Researcher: A tryptophan sits among charged and nonpolar side chains on the helical face of our target, the designed protein DA05R1. The binder is an 83-residue helical miniprotein.

Target: ADENIAKFEKAYKKAEELNQGELMGRALYNIGLEKNKMGKAREAAEYFFRAAIVFYKEHDTDGLRRAAKSLKEAITAIPEEEGRKEAKEMAKKAEEWLQAEQNN

Starting binder: MSPEEFRQLLALYRETERLFREVVNHPNVSDADKAAARRAFAEQRRELERVRTHPEEKWALFQLLSSLVDSQREMRRVLRAAQ

Co-folded model of the target and the binder:
Amino acid sequence: ADENIAKFEKAYKKAEELNQGELMGRALYNIGLEKNKMGKAREAAEYFFRAAIVFYKEHDTDGLRRAAKSLKEAITAIPEEEGRKEAKEMAKKAEEWLQAEQNN
Amino acid sequence: MSPEEFRQLLALYRETERLFREVVNHPNVSDADKAAARRAFAEQRRELERVRTHPEEKWALFQLLSSLVDSQREMRRVLRAAQ
Repeated sequence: ADENIAKFEKAYKKAEELNQGELMGRALYNIGLEKNKMGKAREAAEYFFRAAIVFYKEHDTDGLRRAAKSLKEAITAIPEEEGRKEAKEMAKKAEEWLQAEQNN
Repeated sequence: MSPEEFRQLLALYRETERLFREVVNHPNVSDADKAAARRAFAEQRRELERVRTHPEEKWALFQLLSSLVDSQREMRRVLRAAQ
């Protein structure tokens, strides 16, 4: 998991340097998946939200849908004292952005 | 706050500022819409300083990211309507 995260972090940095937003979003999303596998649901939600922002700005509706879904699914594993309420707010925003893309 | 998070924040902030300046200088945007944009951007400037000086407050970062994205969406709507 840590080795995969380091790989995806390098991929994110390279994509950022090359201004390749789709690859940036995919890297963030993959880090979120690795954090979930490690049982770090709050961190996973944070990465899924950051990916949703990138996918939304790139008009990548499939990526945004996937990130929003994974963010919502991560919420149930976040202890209340670790920001479950905040994660719910992030998921609601990601869903609003997804609806906006689907209506236009 | 990680360097990657900060760069993402700055990229969003710079685009929001660009749109803000376009809105407030636009001859066909209403005074009410200009005032709303000024209030939103002033709050975002304050929140940016808060996030910079209190990086341990991760919620503040994500609230600011969300606010910037929403403001960009609203300002793009306002500019399209002013065409």

How do they meet?

Modeller: Binder helices 1 and 3 lie against the target's F49, R50, I53, K57 and that tryptophan, W97. All the structures and binding changes here are computed predictions, not observations. Each step mutates the parent, the best binder so far, and is compared with it.

Researcher: What happens with V69->F and R73->T in helix 3?

Modeller: Computed binding goes down sharply. The binder's V69 rests against the target's I53, Y56 and W97, while R73 only grazes Y56 and A100. The variant has no reliable placement, so crowding by phenylalanine is only a guess.

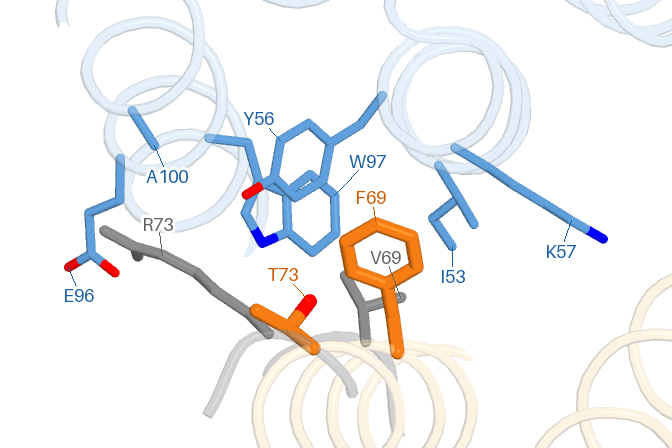
V69->F and R73->T near the target's I53, Y56 and W97, with old side chains gray, new ones orange and target residues blue. These views use one predicted model apiece and draw its polar contacts as dashes; the text follows the consensus of the predictions, so the two can differ.

Researcher: And Q8->M, T53->A, W59->F and S66->A?

Modeller: The modelled interface improves, making this the parent. In helix 1, M8 trades glutamine's hydrogen bonds to the target's R50 for packing on R50 and I53. In helix 3, F59 keeps the target's E86 and exchanges M90 for E89, while A66 settles against W97. Binder position 53 has no lasting contact either way, and R73 now engages the target's Y56. Closer nonpolar packing may help, but no single mutation can take the credit.

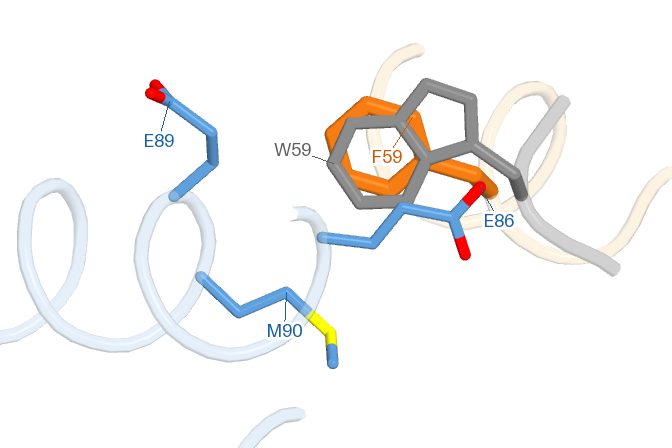
W59->F beside the target's E86, E89 and M90.

Researcher: What about R7->K, M8->K, A66->V and R73->I?

Modeller: That is far inferior by the score, and its position on the target is uncertain. In the parent, R7 and R73 form salt bridges with the target's E16 and E101, while M8 and A66 supply nonpolar packing. Disturbing any of these could matter.

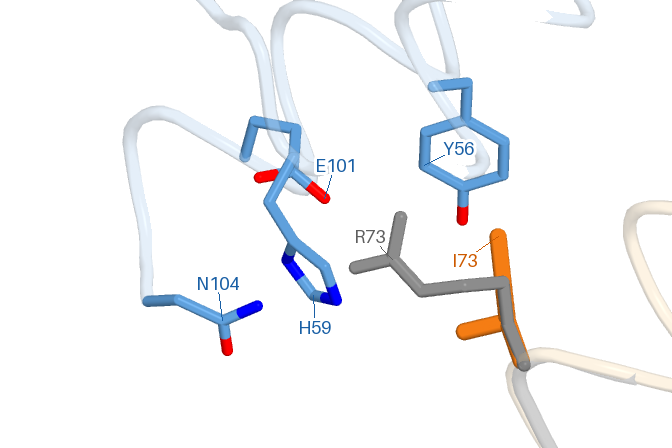
R73->I near the target's Y56, H59 and E101, with the variant laid onto the parent's pose.

Researcher: R7->L with L65->F?

Modeller: Computed binding goes down. Uncharged L7 loses the salt bridge to the target's E16, a plausible cost. In helix 3, F65 touches the target's I53 just as leucine does, so its extra bulk finds no new partner.

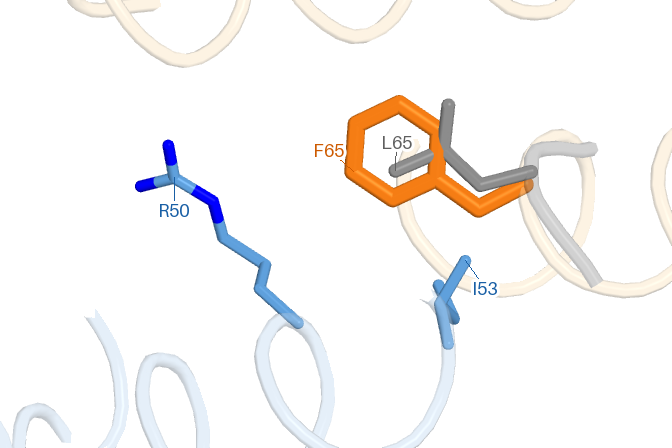
L65->F beside the target's R50 and I53.

Researcher: How do R7->K and M8->L fare?

Modeller: The modelled interface deteriorates badly. K7 preserves the bridge to the target's E16, but L8 hardly reaches R50 and I53, and the binder's R73 loses hold of Y56. Branched leucine may lack methionine's reach, though the lysine could contribute too.

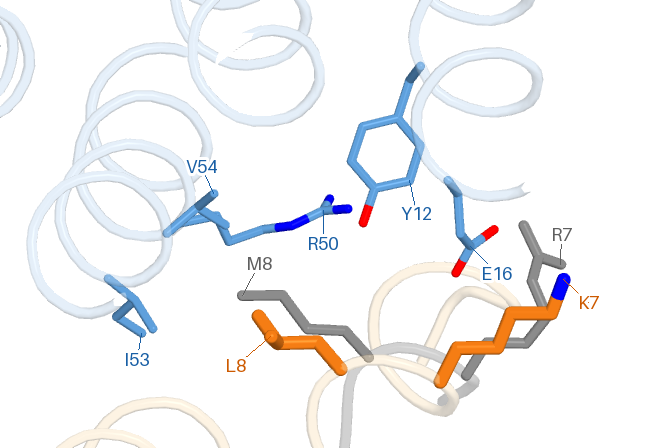
M8->L and R7->K near the target's E16, R50 and I53.

Researcher: Take E4->R, E5->K, L12->F and F62->V.

Modeller: Computed binding goes down steeply. Helix 1 gains contacts: R4 with the target's E9 and Y12, K5 with E46 through a salt bridge, and F12 with I53. However, the binder's K58 loses its own bridge to E46. In helix 3, F62 spans the target's E46, F49, R50 and M90, whereas V62 keeps only F49 and R50, perhaps leaving a hollow.

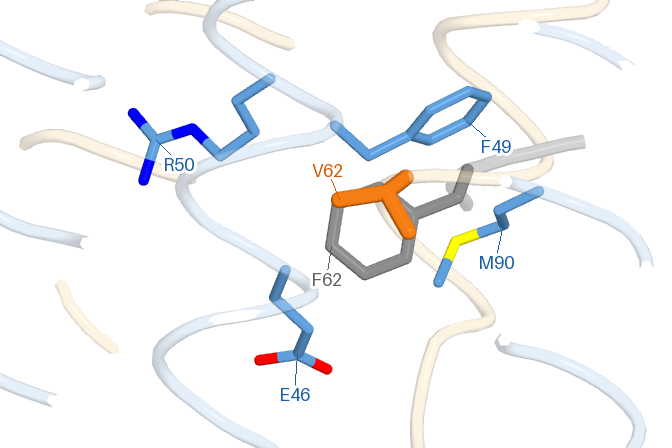
F62->V among the target's E46, F49, R50 and M90.

Researcher: Suppose we use E4->F and M8->W.

Modeller: By the score, the pair is greatly inferior. F4 packs against the target's Y12 and R50, and W8 adds M24 and V54 to methionine's partners. These richer contacts don't explain the loss.

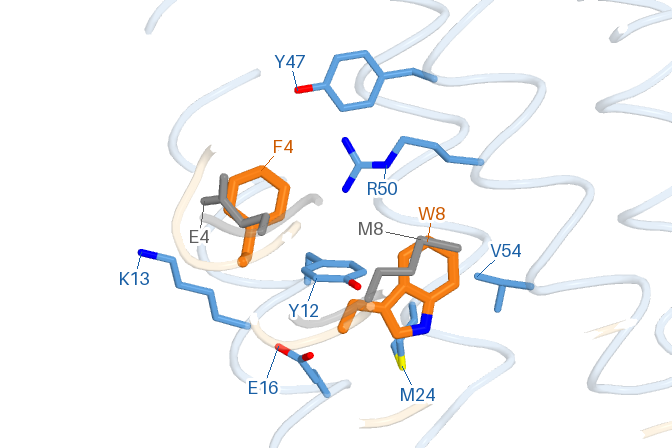
M8->W and E4->F near the target's Y12, M24, R50 and V54.

Researcher: What comes of E4->L, L12->K, F62->S and V69->I?

Modeller: The modelled interface deteriorates. L4 reaches the target's E9 and Y12, I69 retains valine's partners, and K12 only brushes the like-charged K57. S62 hydrogen-bonds to the target's E46 and R50 but loses M90, and those bonds may not make up for the ring's packing.

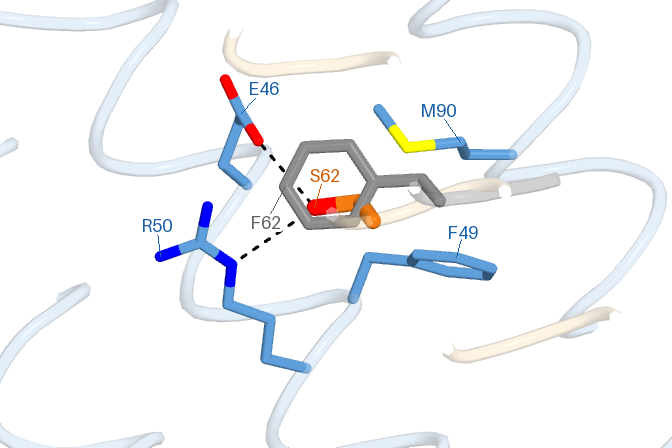
F62->S with the target's E46, F49, R50 and M90.

Researcher: And L12->I, K58->S, A66->L and R73->L?

Modeller: Computed binding goes down heavily, with no trustworthy bound arrangement. Position 12, against the target's K57, stays nonpolar, but the charges that pair with its E46 and E101 are gone. Leucine at 66 might also crowd the target's W97.

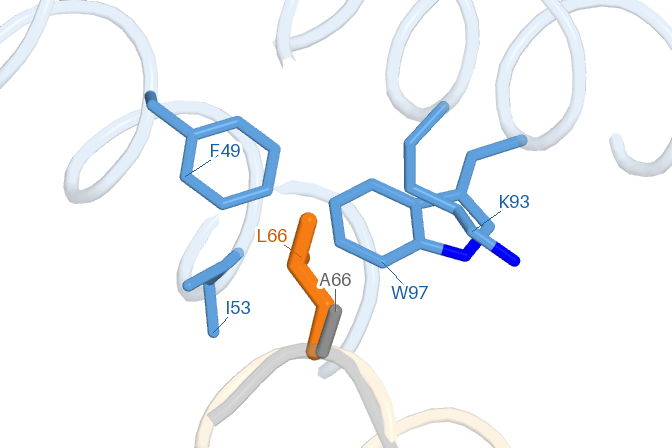
A66->L near the target's F49, K93 and W97, with the variant superimposed on the parent's pose.

Researcher: What do M1->P and Q72->I do?

Modeller: They are superior by the score and are carried forward in the new parent. Position 1, in a loop, stays off the target. In helix 3, Q72 scarcely meets the target's K57, whereas I72 packs against it. That lysine also gains a salt bridge from the binder's E15 and a backbone hydrogen bond from R76. Isoleucine probably suits lysine's hydrocarbon stem, although proline's share is unknown.

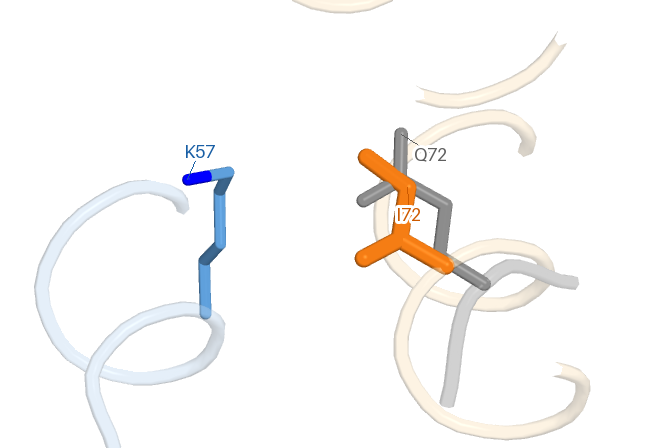
Q72->I beside the target's K57.

Researcher: Consider E15->K, F62->M, R73->L and R76->K.

Modeller: The modelled interface deteriorates severely. M62 keeps the ring's partners, but K15 and K76 both let go of the target's K57. L73 still touches the target's Y56, without arginine's hydrogen bonds to Y56 and H59 or its bridge to E101. These polar losses are a likely cause.

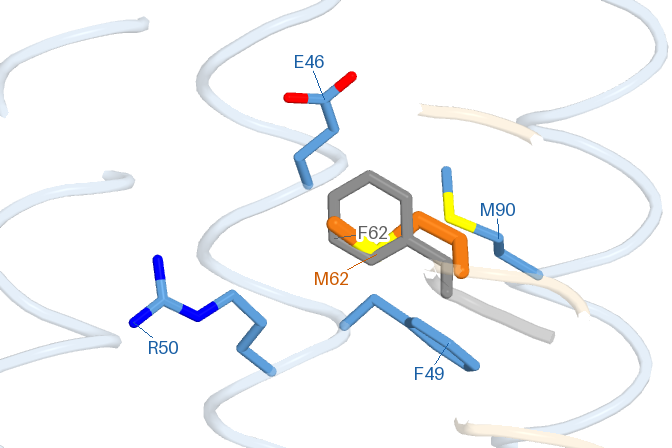
F62->M among the target's E46, F49, R50 and M90.

Researcher: M8->Q together with K58->Y?

Modeller: Computed binding goes down. Q8 regains a hydrogen bond to the target's R50 but leaves I53. Y58, in helix 3, leans on the target's E46 without lysine's salt bridge. Either exchange could be responsible.

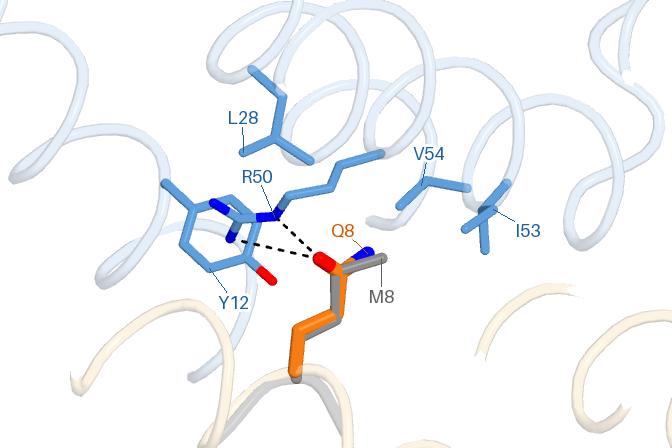
M8->Q near the target's R50, I53 and V54.

Researcher: How about L12->D and R73->S?

Modeller: This variant is much inferior by the score. D12 bridges to the target's K57, but the binder's E15 and I72 lose their hold on it. S73 hydrogen-bonds to the target's Y56 and appears too short for H59 and E101.

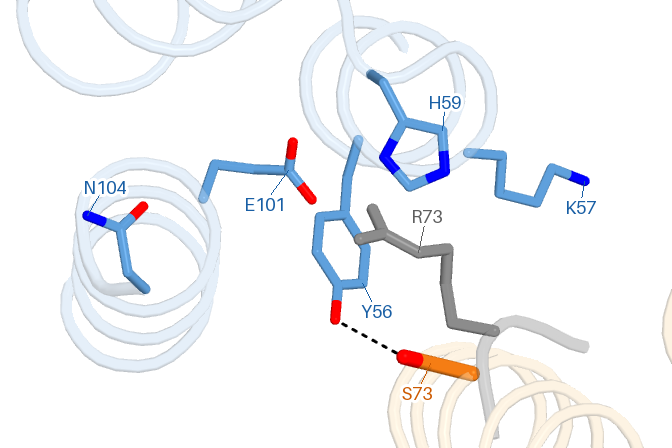
R73->S near the target's Y56, H59 and E101.

Researcher: What follows from E5->L, M8->Q, F62->L and D70->R?

Modeller: The modelled interface deteriorates. L5 removes a like-charge pairing with the target's E46, but Q8 again gives up I53, and L62 trades E46 and R50 for E89. In helix 3, D70 bridges to the target's K93 and hydrogen-bonds to W97. R70 does neither, perhaps repelled by the lysine.

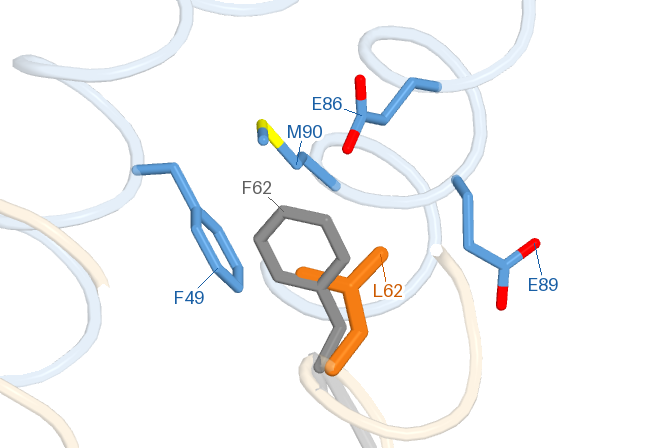
F62->L near the target's F49, E89 and M90, with the parent laid onto the new pose.

Researcher: And R7->D with F62->I?

Modeller: Computed binding goes down. D7 drops arginine's packing on the target's E16, and I62 shifts from E46 and R50 toward E86. The binder's K58 and D70 also lose their salt bridges, suggesting that helix 3 sits differently.

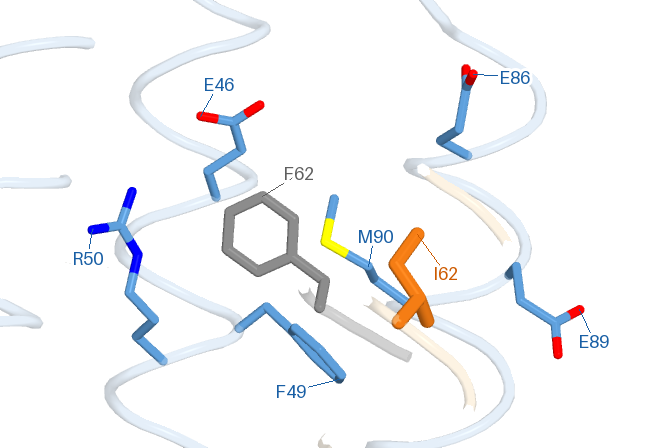
F62->I near the target's F49, R50, E86 and M90.

Researcher: What is the effect of E15->V and A66->Y?

Modeller: A large deterioration of the modelled interface. V15 cannot pair with the target's K57. Y66 touches the target's F49, K93 and W97 as alanine does, so it may be cramped there, though the lost charge could matter as much.

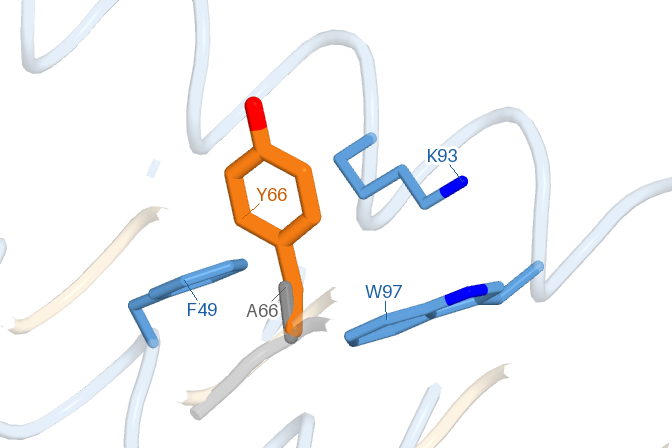
A66->Y against the target's F49, K93 and W97.

Researcher: Take E5->D, A66->V, V69->F and R73->N.

Modeller: Computed binding goes down drastically, and the binder finds no dependable position. D5 keeps the negative charge that lies near the target's E46 in the parent. Enlarging both 66 and 69 could crowd the target's W97, and asparagine cannot form a salt bridge with E101.

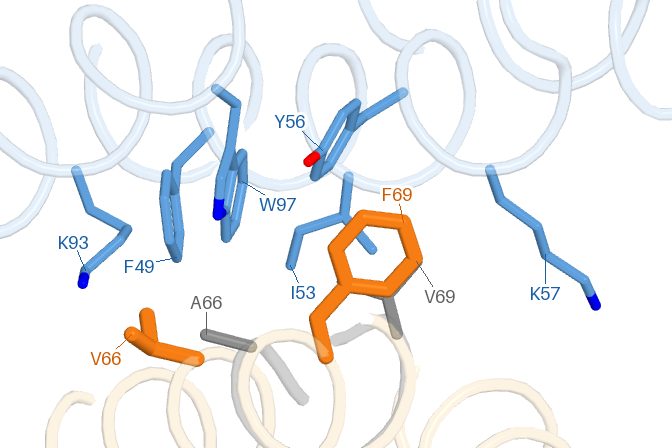
V69->F and A66->V near the target's F49, I53, Y56 and W97.

Researcher: How does E5->F with R73->T compare?

Modeller: It is far inferior by the score. F5 keeps glutamate's packing on the target's R50, while T73 only skims Y56 and loses H59 and E101. Arginine's length and charge look important, though it is never replaced alone.

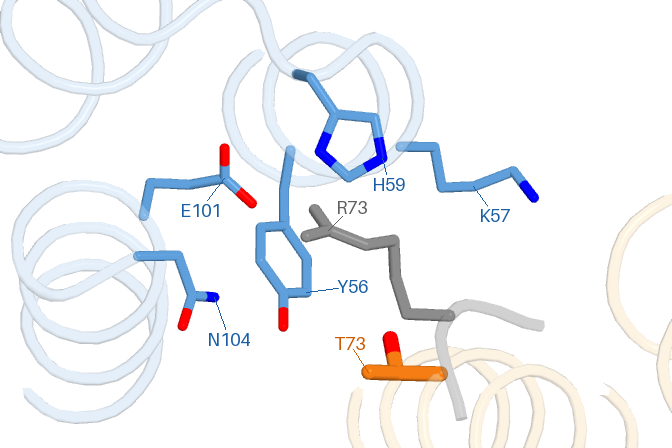
R73->T near the target's Y56, H59 and E101.

Researcher: And E4->Q with L12->M?

Modeller: Computed binding is about level, so the parent stays. Q4 gains packing on the target's Y12 and a hydrogen bond to R50, while M12 moves from K57 to I53. The new contacts bring no clear advantage.

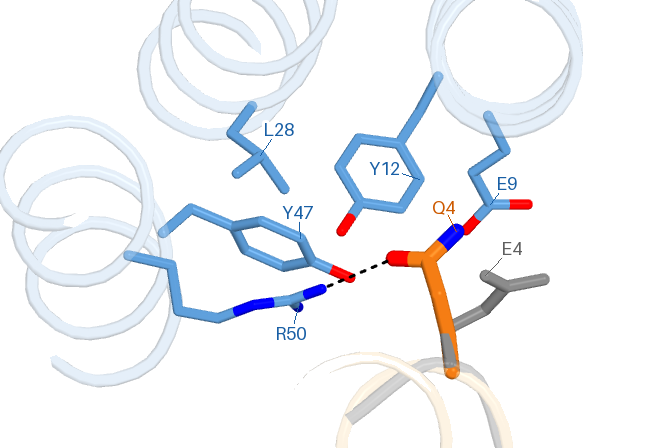
E4->Q near the target's Y12 and R50.

Researcher: Which design is best overall?

Modeller: The one carrying M1->P, Q8->M, T53->A, W59->F, S66->A and Q72->I. Its interface is confidently predicted, and its computed binding is far above that of the start.

Final binder: PSPEEFRMLLALYRETERLFREVVNHPNVSDADKAAARRAFAEQRRELERVRAHPEEKFALFQLLASLVDSIREMRRVLRAAQ

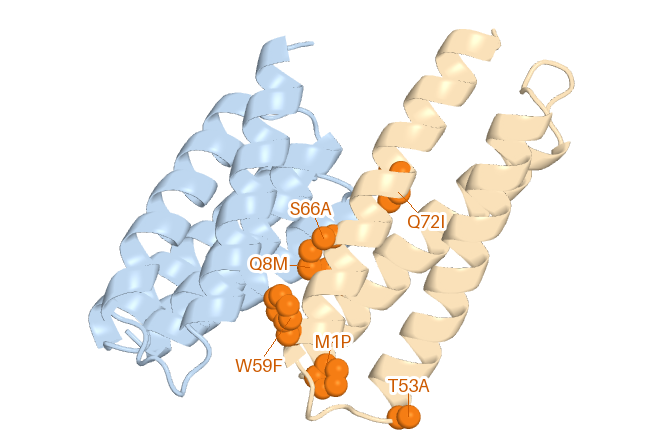
The final complex, with the target pale blue, the binder pale orange and side chains differing from the start as orange spheres.

Researcher: What does this target want from a binder?

Modeller: The predictions favor a closely fitted nonpolar center edged by complementary charges, though mutations always come in groups, so individual roles are inferred. The center uses the binder's F62 over the target's F49, R50 and M90, small A66 and compact V69 against W97, flexible M8 across R50 and I53, and I72 along K57.

At the edges, they favor the binder's long, positive R73 for the target's Y56, H59 and E101, acidic E15 and D70 for its K57 and K93, and basic K58 and R7 for its E46 and E16. They argue against enlarging binder position 66, putting a ring at 69, or replacing M8, F62 or R73. Extra contacts from bulky side chains are no guarantee of better predicted binding.